Nanobody variants against a Saccharothrix YwqK family antitoxin

The target is a toxin-antitoxin system YwqK family antitoxin from Saccharothrix.

Target sequence: MRIDQDDTYVDDTQRVLHEGELFTGELETRDANGDLLELANYYEGVEHGVQEQWYPGGREKVQGISKMGKAVGDWYQWHPNGRLAVHRMFDDNGWPLHVKRWYAEGDLIQDEKLS

Starting nanobody, numbered sequentially along the chain: EVQLVESGGGLVQPGGSLTLSCAASGFTFSGRILAWYRQAPGKKRELVAGVRDAPNIIYMDSVKGRFTISRDNAKNSVYLQMNSLRAEDTAVYYCAALAKSWYEKNYWGQGTLVTVSS

The predicted pose of the binder on its target:
Amino acid sequence: MRIDQDDTYVDDTQRVLHEGELFTGELETRDANGDLLELANYYEGVEHGVQEQWYPGGREKVQGISKMGKAVGDWYQWHPNGRLAVHRMFDDNGWPLHVKRWYAEGDLIQDEKLS
Amino acid sequence: EVQLVESGGGLVQPGGSLTLSCAASGFTFSGRILAWYRQAPGKKRELVAGVRDAPNIIYMDSVKGRFTISRDNAKNSVYLQMNSLRAEDTAVYYCAALAKSWYEKNYWGQGTLVTVSS
Repeated sequence: MRIDQDDTYVDDTQRVLHEGELFTGELETRDANGDLLELANYYEGVEHGVQEQWYPGGREKVQGISKMGKAVGDWYQWHPNGRLAVHRMFDDNGWPLHVKRWYAEGDLIQDEKLS
Repeated sequence: EVQLVESGGGLVQPGGSLTLSCAASGFTFSGRILAWYRQAPGKKRELVAGVRDAPNIIYMDSVKGRFTISRDNAKNSVYLQMNSLRAEDTAVYYCAALAKSWYEKNYWGQGTLVTVSS
């Protein structure tokens, strides 16, 4: 099931609901021009599966995977020019392992080992 | 301005105990992974203990059973109880608030020195 974020609400425990039920499916966020800005996957009201965001105009902004509300594995964020901006690594339990960040021109800003 | 401030370090004899504290200002610990790291002279910084959401706590192997991490979100603080201290625990200890999400930054304290010496 794929629905618009405007058709949902969040309960006291920060779970997403649609029509009184915990949401399972894909949640869209669009701008005023109708461009897709975010597609978030949910299972029983929490983020689960692939998570993606785009700049207006369709260039990729963020990509990663969540498991039951926890970021896992590799997460990527790009600058508007398409160059990699941030690479984060999490283990399967959501513990951060490493973060790297770059300027839009490609030079390294940060390389921080966390494990 | 974000600040993490550690306290509680000092000189202690082997077998002794210390409690380290870290308080945040300009920022709330709620929703963050909190951790203690340490760095001895000439060595790489290493993770000592971390707490995510209870009961998600990790310890390095050499401190299990001796050290206990805890958090108090209402006081915006994280603690490290260190018991049965050994000479190899001598290091500068750093408090960290680590990102759970792609949009968050990591924050670090300035460190507090722990010296275990007879």

All structures and outcomes here are computed predictions, not measurements.

Does I58K leave binding intact? Yes, and it is predicted to improve it. In the binder's CDR2, Ile58 rests against target Trp95. Lysine keeps that contact and adds a salt bridge to target Asp91, probably helping because its long carbon chain can lie along the ring while its charged tip reaches the acid. This variant becomes the template, the best design so far and the base for further edits.

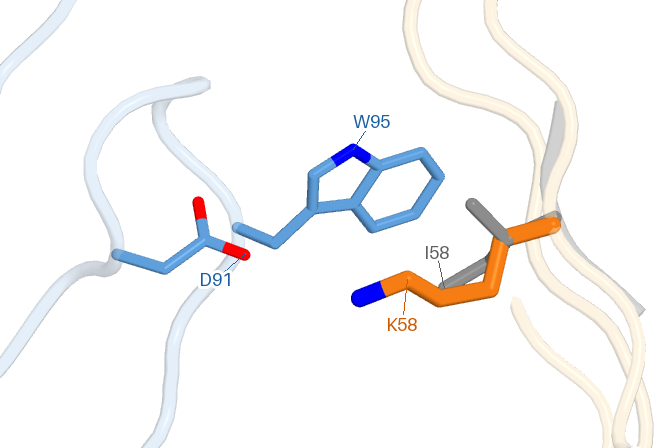
I58K beside target Asp91 and Trp95, with the old side chain gray, the new one orange and target residues blue. Each close-up shows one of several predicted models, with close polar atoms joined by dashes; some don't hold up in repeat predictions, and the text doesn't count them.

Can the N56L+N106Y variant out-bind the template? No, it is predicted to fall far short. In the template, Asn56 of CDR2 only grazes target Trp95, while Asn106 of CDR3 hydrogen-bonds to target Glu112. The variant cannot be placed reliably on the target. A bulky tyrosine may disrupt that polar contact, but either edit could be responsible, and both are dropped.

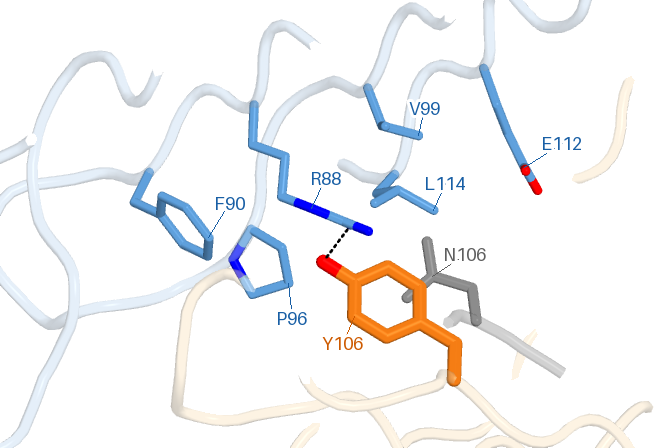
N106Y among target Arg88, Phe90, Glu112 and Leu114.

Is R52Y+W102V likely to strengthen binding? Yes, the prediction improves. In CDR2, Tyr52 keeps arginine's packing against target Lys70, Gly94 and Trp95, giving up a hydrogen bond to the Gly94 backbone but removing a positive charge near Lys70. In CDR3, Trp102 lies against target Gln53, Val62, Trp75 and Gln77, and the smaller valine sits against Trp75 and Val86.

Binder Ser101 also gains a backbone hydrogen bond to target Arg88, and binder Tyr103 a hydrogen bond to target Gln53, suggesting that the loop resettles. This round alone cannot divide the credit, and both edits enter the template.

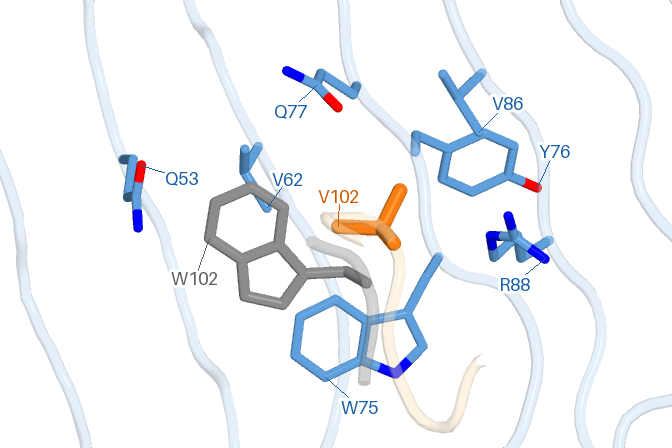
W102V with target Gln53, Val62, Trp75, Val86 and Arg88.

Does G50W+N56F leave binding intact? No, it severely impairs predicted binding. Gly50 and Asn56 of CDR2 both brush target Trp95, and Asn56 also skims target Lys70. Two large rings may crowd this edge of the interface, but there is no dependable model of the complex to confirm it. The template stays as it is.

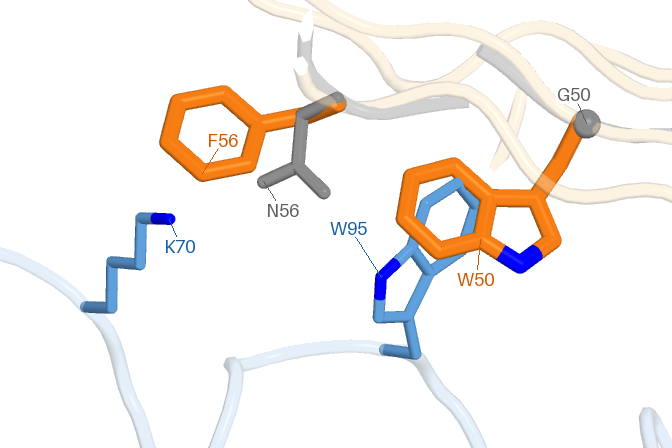
G50W+N56F laid onto the template's pose, near target Lys70 and Trp95.

Can G50H+Y103T out-bind the template? No, its computed binding is much weaker. Binder His50 packs against target Trp95 and Pro96, where glycine makes little contact. In CDR3, however, Thr103 loses tyrosine's hydrogen bond to target Gln53 and hardly reaches Val62. Binder Asn106 and framework Trp108 also lose their hydrogen bonds to target Glu112, so the added packing may come at the price of a shifted fit. Neither edit is kept.

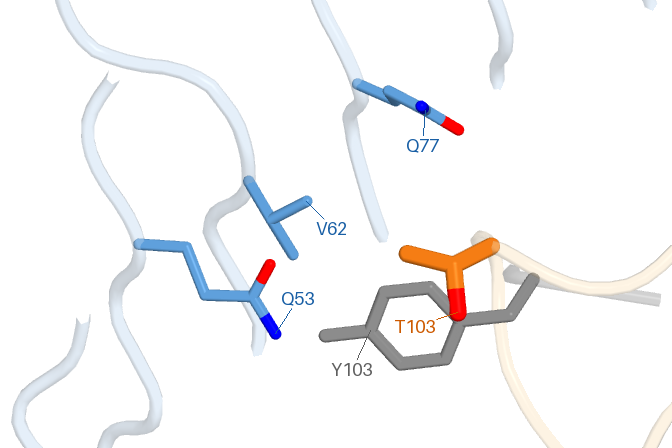
Y103T near target Gln53, Val62 and Gln77.

Is I33G+V102M likely to strengthen binding? No, it is expected to weaken it greatly. Ile33 in CDR1 covers target Trp95 and Pro96, whereas glycine leaves only a faint touch on Trp95. Binder Met102 makes broad contact around target Trp75 and Val86, and framework Arg45 gains a salt bridge to target Glu112, though binder Ser101 and Asn106 lose hydrogen bonds. Uncovering the hydrophobic patch is a plausible cause, but the edits are not separated, and both are dropped.

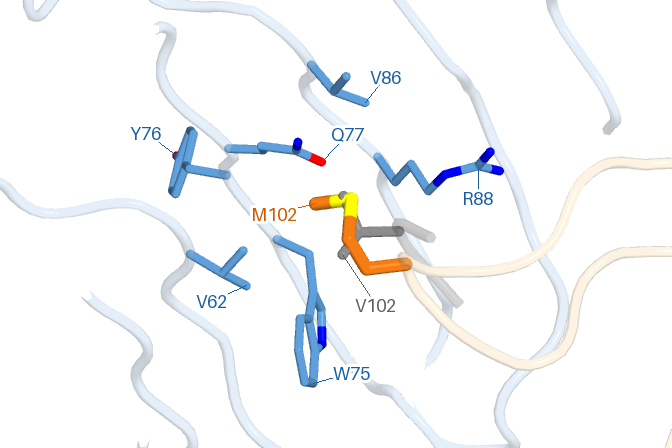
V102M against target Trp75, Tyr76, Gln77, Val86 and Arg88.

Does K58F leave binding intact? No, modelled binding suffers badly. Phenylalanine in this CDR2 position still meets target Trp95 but cannot form the salt bridge to Asp91, and extra packing by binder Val102 does not compensate. Lysine outranks both isoleucine and phenylalanine, which suggests that the site rewards a flexible, positive side chain over a purely hydrophobic one. Lys58 stays.

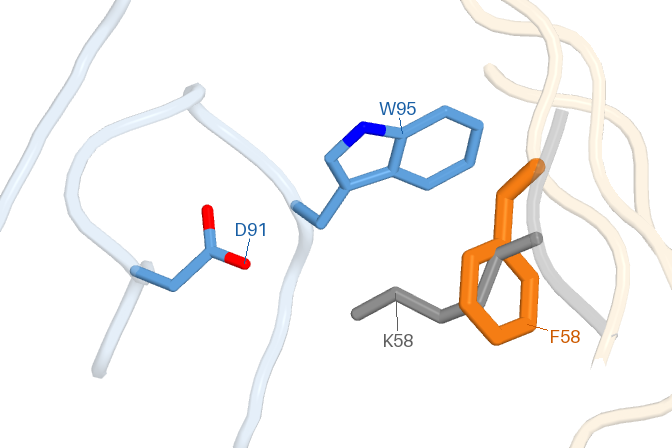
K58F beside target Asp91 and Trp95.

Can N56G+L98I out-bind the template? No, the prediction puts it far behind. Binder Asn56 is peripheral, while Leu98 in CDR3 leans on target Pro96. Isoleucine branches closer to the backbone and may fit poorly there, and glycine may loosen CDR2. Both ideas are guesses, since no trustworthy binding arrangement emerges. The template is unchanged.

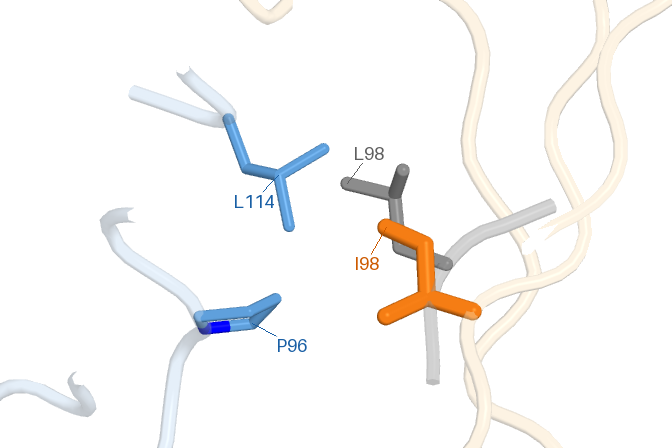
L98I near target Pro96 and Leu114.

Is S101K likely to strengthen binding? Yes, it is predicted to. Ser101 in CDR3 makes a backbone hydrogen bond to target Arg88, and lysine instead forms a salt bridge with target Glu47. Binder Ala99 now packs against target Arg88 and binder Val102 against target Val62 and Tyr76, while binder Tyr103 gives up its hold on Gln53 and Val62. The charge pair and new packing apparently outweigh that loss, and S101K joins the template.

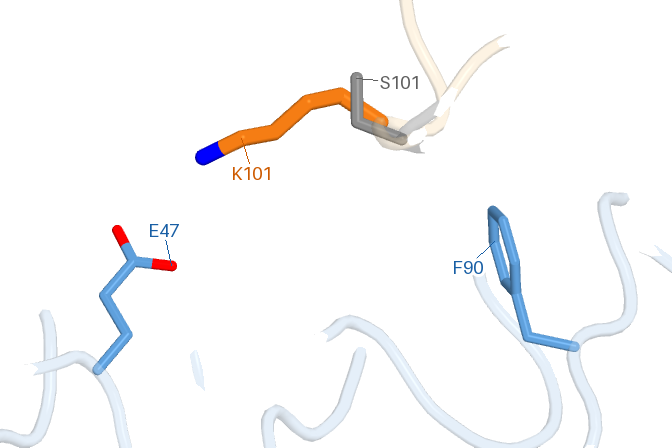
S101K with target Glu47 and Phe90.

Does V102Y leave binding intact? No, it impairs predicted binding. Binder Val102 nestles among Val62, Trp75, Tyr76, Gln77, Val86 and Arg88 on the target's strands. Tyrosine adds a hydrogen bond to target Gln53 but no longer packs against Tyr76, Val86 or Arg88, and binder Ala99 also leaves Arg88. A compact side chain seems to seat better here than a large ring, and valine stays.

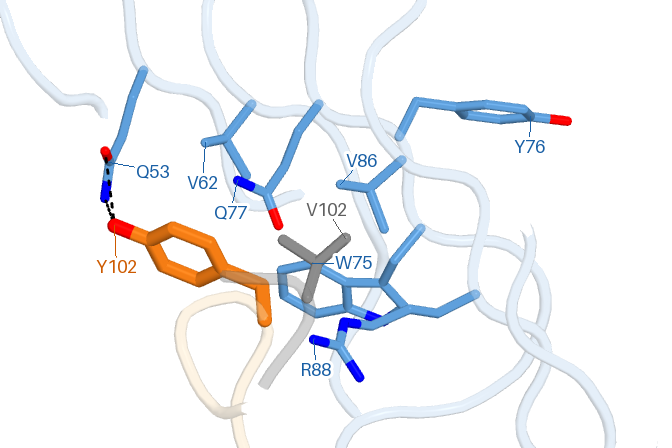
V102Y among target Gln53, Val62, Trp75, Tyr76 and Val86.

Can L98V+A99V out-bind the template? No, it is computed to fall well short, with no reliable placement on the target. In the template's CDR3, Leu98 touches target Pro96 and Ala99 touches target Arg88. Shortening one side chain while enlarging its neighbor could open a gap at the first site and crowd the second, though their effects cannot be told apart. Both edits are discarded.

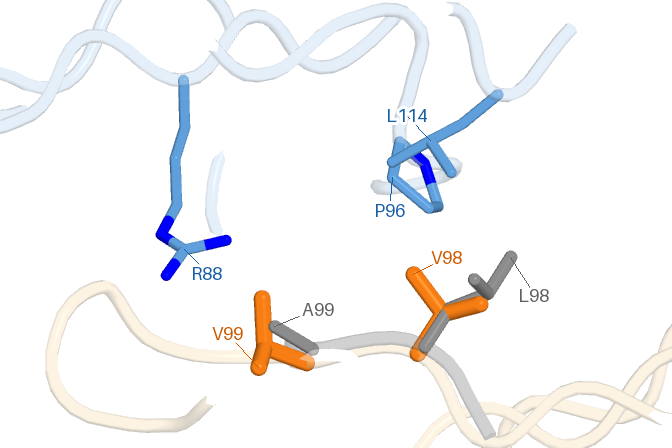
L98V+A99V near target Arg88, Pro96 and Leu114.

Is Y52R+V102D likely to strengthen binding? No, a large loss is predicted. Binder Arg52 regains its hydrogen bond to the backbone of target Gly94. Binder Asp102 keeps the backbone bond to target Arg88 but loses valine's packing, and binder Ala99 and Asn106 lose their Arg88 contacts. A carboxylate is probably costly to bury against this largely hydrophobic patch, although this round does not isolate it. The template stands.

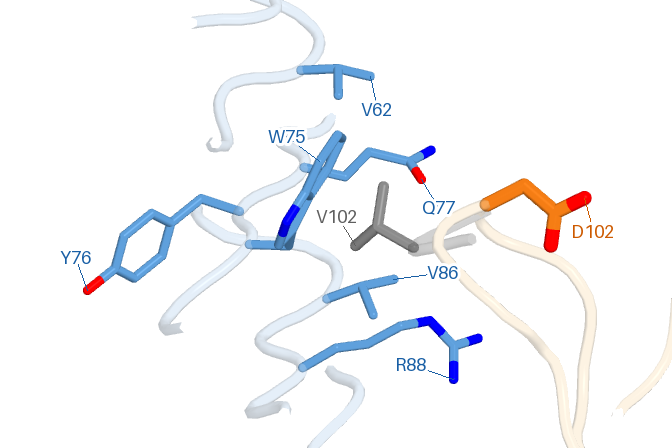
V102D facing target Val62, Trp75, Val86 and Arg88.

Does Y52R alone leave binding intact? Yes, predicted binding is essentially untouched. Both side chains lie against target Lys70, Gly94 and Trp95, and arginine's hydrogen bond to the Gly94 backbone may offset its repulsion from Lys70. The template keeps Tyr52. The tie points to V102D as the main liability in the previous round, and suggests that W102V supplies most of the gain from R52Y+W102V, albeit on a different template.

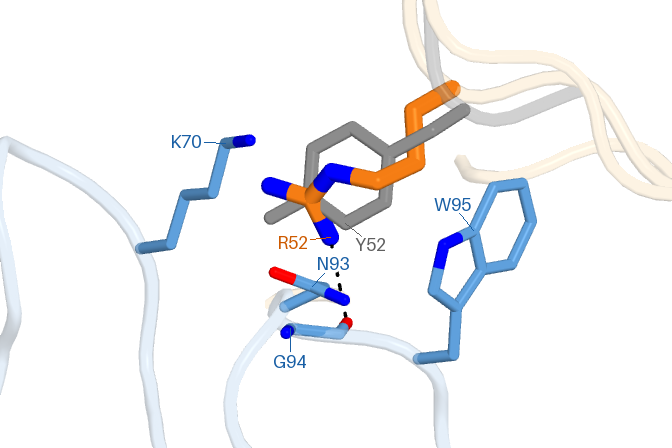
Y52R beside target Lys70, Asn93, Gly94 and Trp95.

Can the I57Y variant out-bind the template? No, the two tie in the prediction. Isoleucine and tyrosine at this CDR2 position each make only glancing contact with target Trp95, so the larger ring probably has little to gain or disturb. The edit is not carried forward.

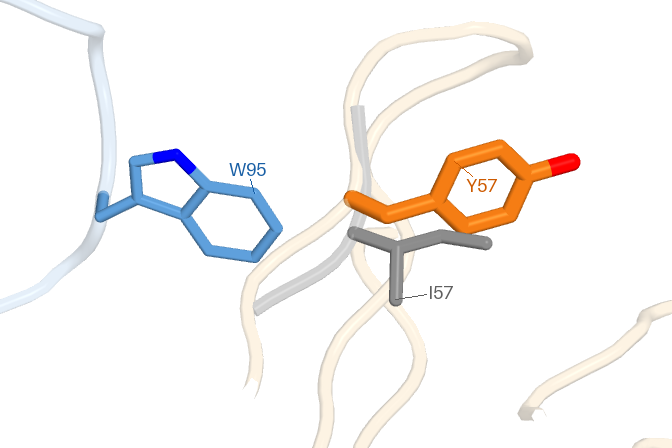
I57Y near target Trp95.

Is K105R likely to strengthen binding? No, it is expected to be neutral. Lys105 in CDR3 sits close to the target's Arg101, which is also positive. Arginine adds some packing against that residue but preserves the like-charge pairing, which may be why nothing is gained. The template retains Lys105.

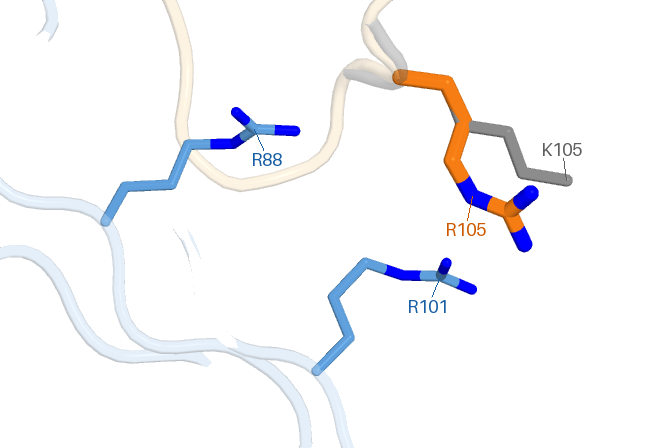
K105R with target Arg88 and Arg101.

Does Y52R+E104V leave binding intact? No, modelled binding drops sharply. Binder Arg52 makes the same contacts as when it is harmless alone, which implicates E104V in CDR3. Yet Val104 keeps glutamate's backbone hydrogen bond to target Arg88, and the only loss elsewhere is binder Ala99's packing on that arginine. The contacts do not explain so large a drop, though glutamate may support the loop's shape or charge balance. Neither edit is kept.

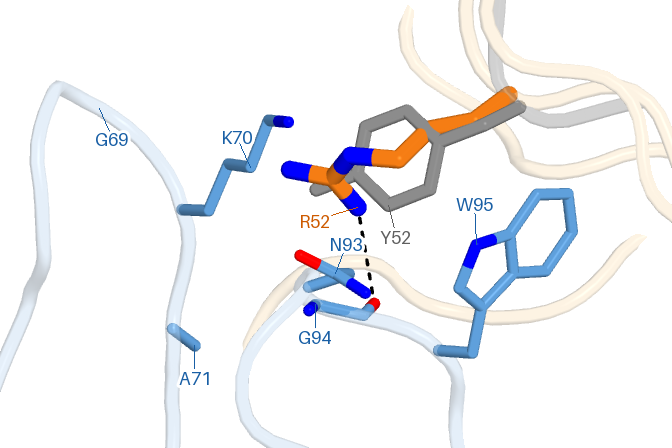
Y52R among target Lys70, Ala71, Gly94 and Trp95.

Can Y103P+N106P out-bind the template? No, it is predicted to trail by a wide margin. Binder Tyr103 now only skims target Gln53 and Gln77, but binder Asn106 hydrogen-bonds to target Arg88 and Glu112. Proline lacks asparagine's amide side chain and restricts the backbone, so the pair may distort CDR3. The variant yields no convincing complex in which to check this, and it is set aside.

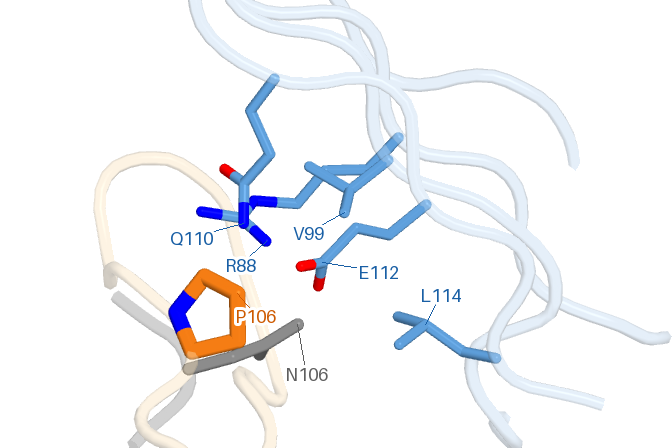
N106P near target Arg88, Val99, Gln110, Glu112 and Leu114.

The best design overall carries R52Y+I58K+S101K+W102V. It is predicted to bind far better than the starting nanobody, and its interface is modelled with confidence.

Final sequence: EVQLVESGGGLVQPGGSLTLSCAASGFTFSGRILAWYRQAPGKKRELVAGVYDAPNIKYMDSVKGRFTISRDNAKNSVYLQMNSLRAEDTAVYYCAALAKKVYEKNYWGQGTLVTVSS

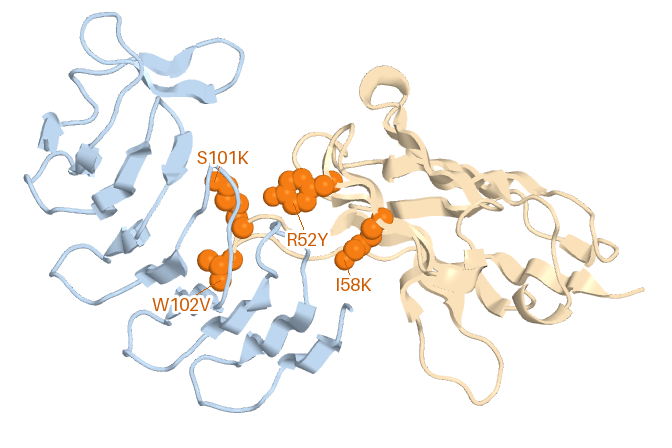
The final complex, with the target pale blue, the binder pale orange and the side chains that differ from the start as orange spheres.

What does this target want from a binder? Around the target's Trp95 and Pro96, the predictions favor hydrophobic cover from binder Ile33 and Leu98, with either tyrosine or arginine at position 52. They favor lysine at binder positions 58 and 101, near target Asp91 and Glu47 respectively, although only the Glu47 salt bridge appears in the final model, where Lys58 simply rests on Trp95.

On the target's strands around Trp75 and Val86, they favor a compact hydrophobic residue, valine, at binder position 102. The best model holds target Arg88 through binder Ala99, Asn106 and the backbones of Val102 and Glu104. Binder Asn106 and Trp108 hydrogen-bond to target Glu112, and framework Tyr37 and Trp108 cover target Leu114.

In the binder, the predictions argue against phenylalanine at 58, tyrosine or aspartate at 102 and probably valine at 104. Bulk at 50, glycine at 33, branching near the backbone at 98 or 99, and replacements at 56, 103 or 106 also fare badly, but only as paired edits, so those warnings are less certain.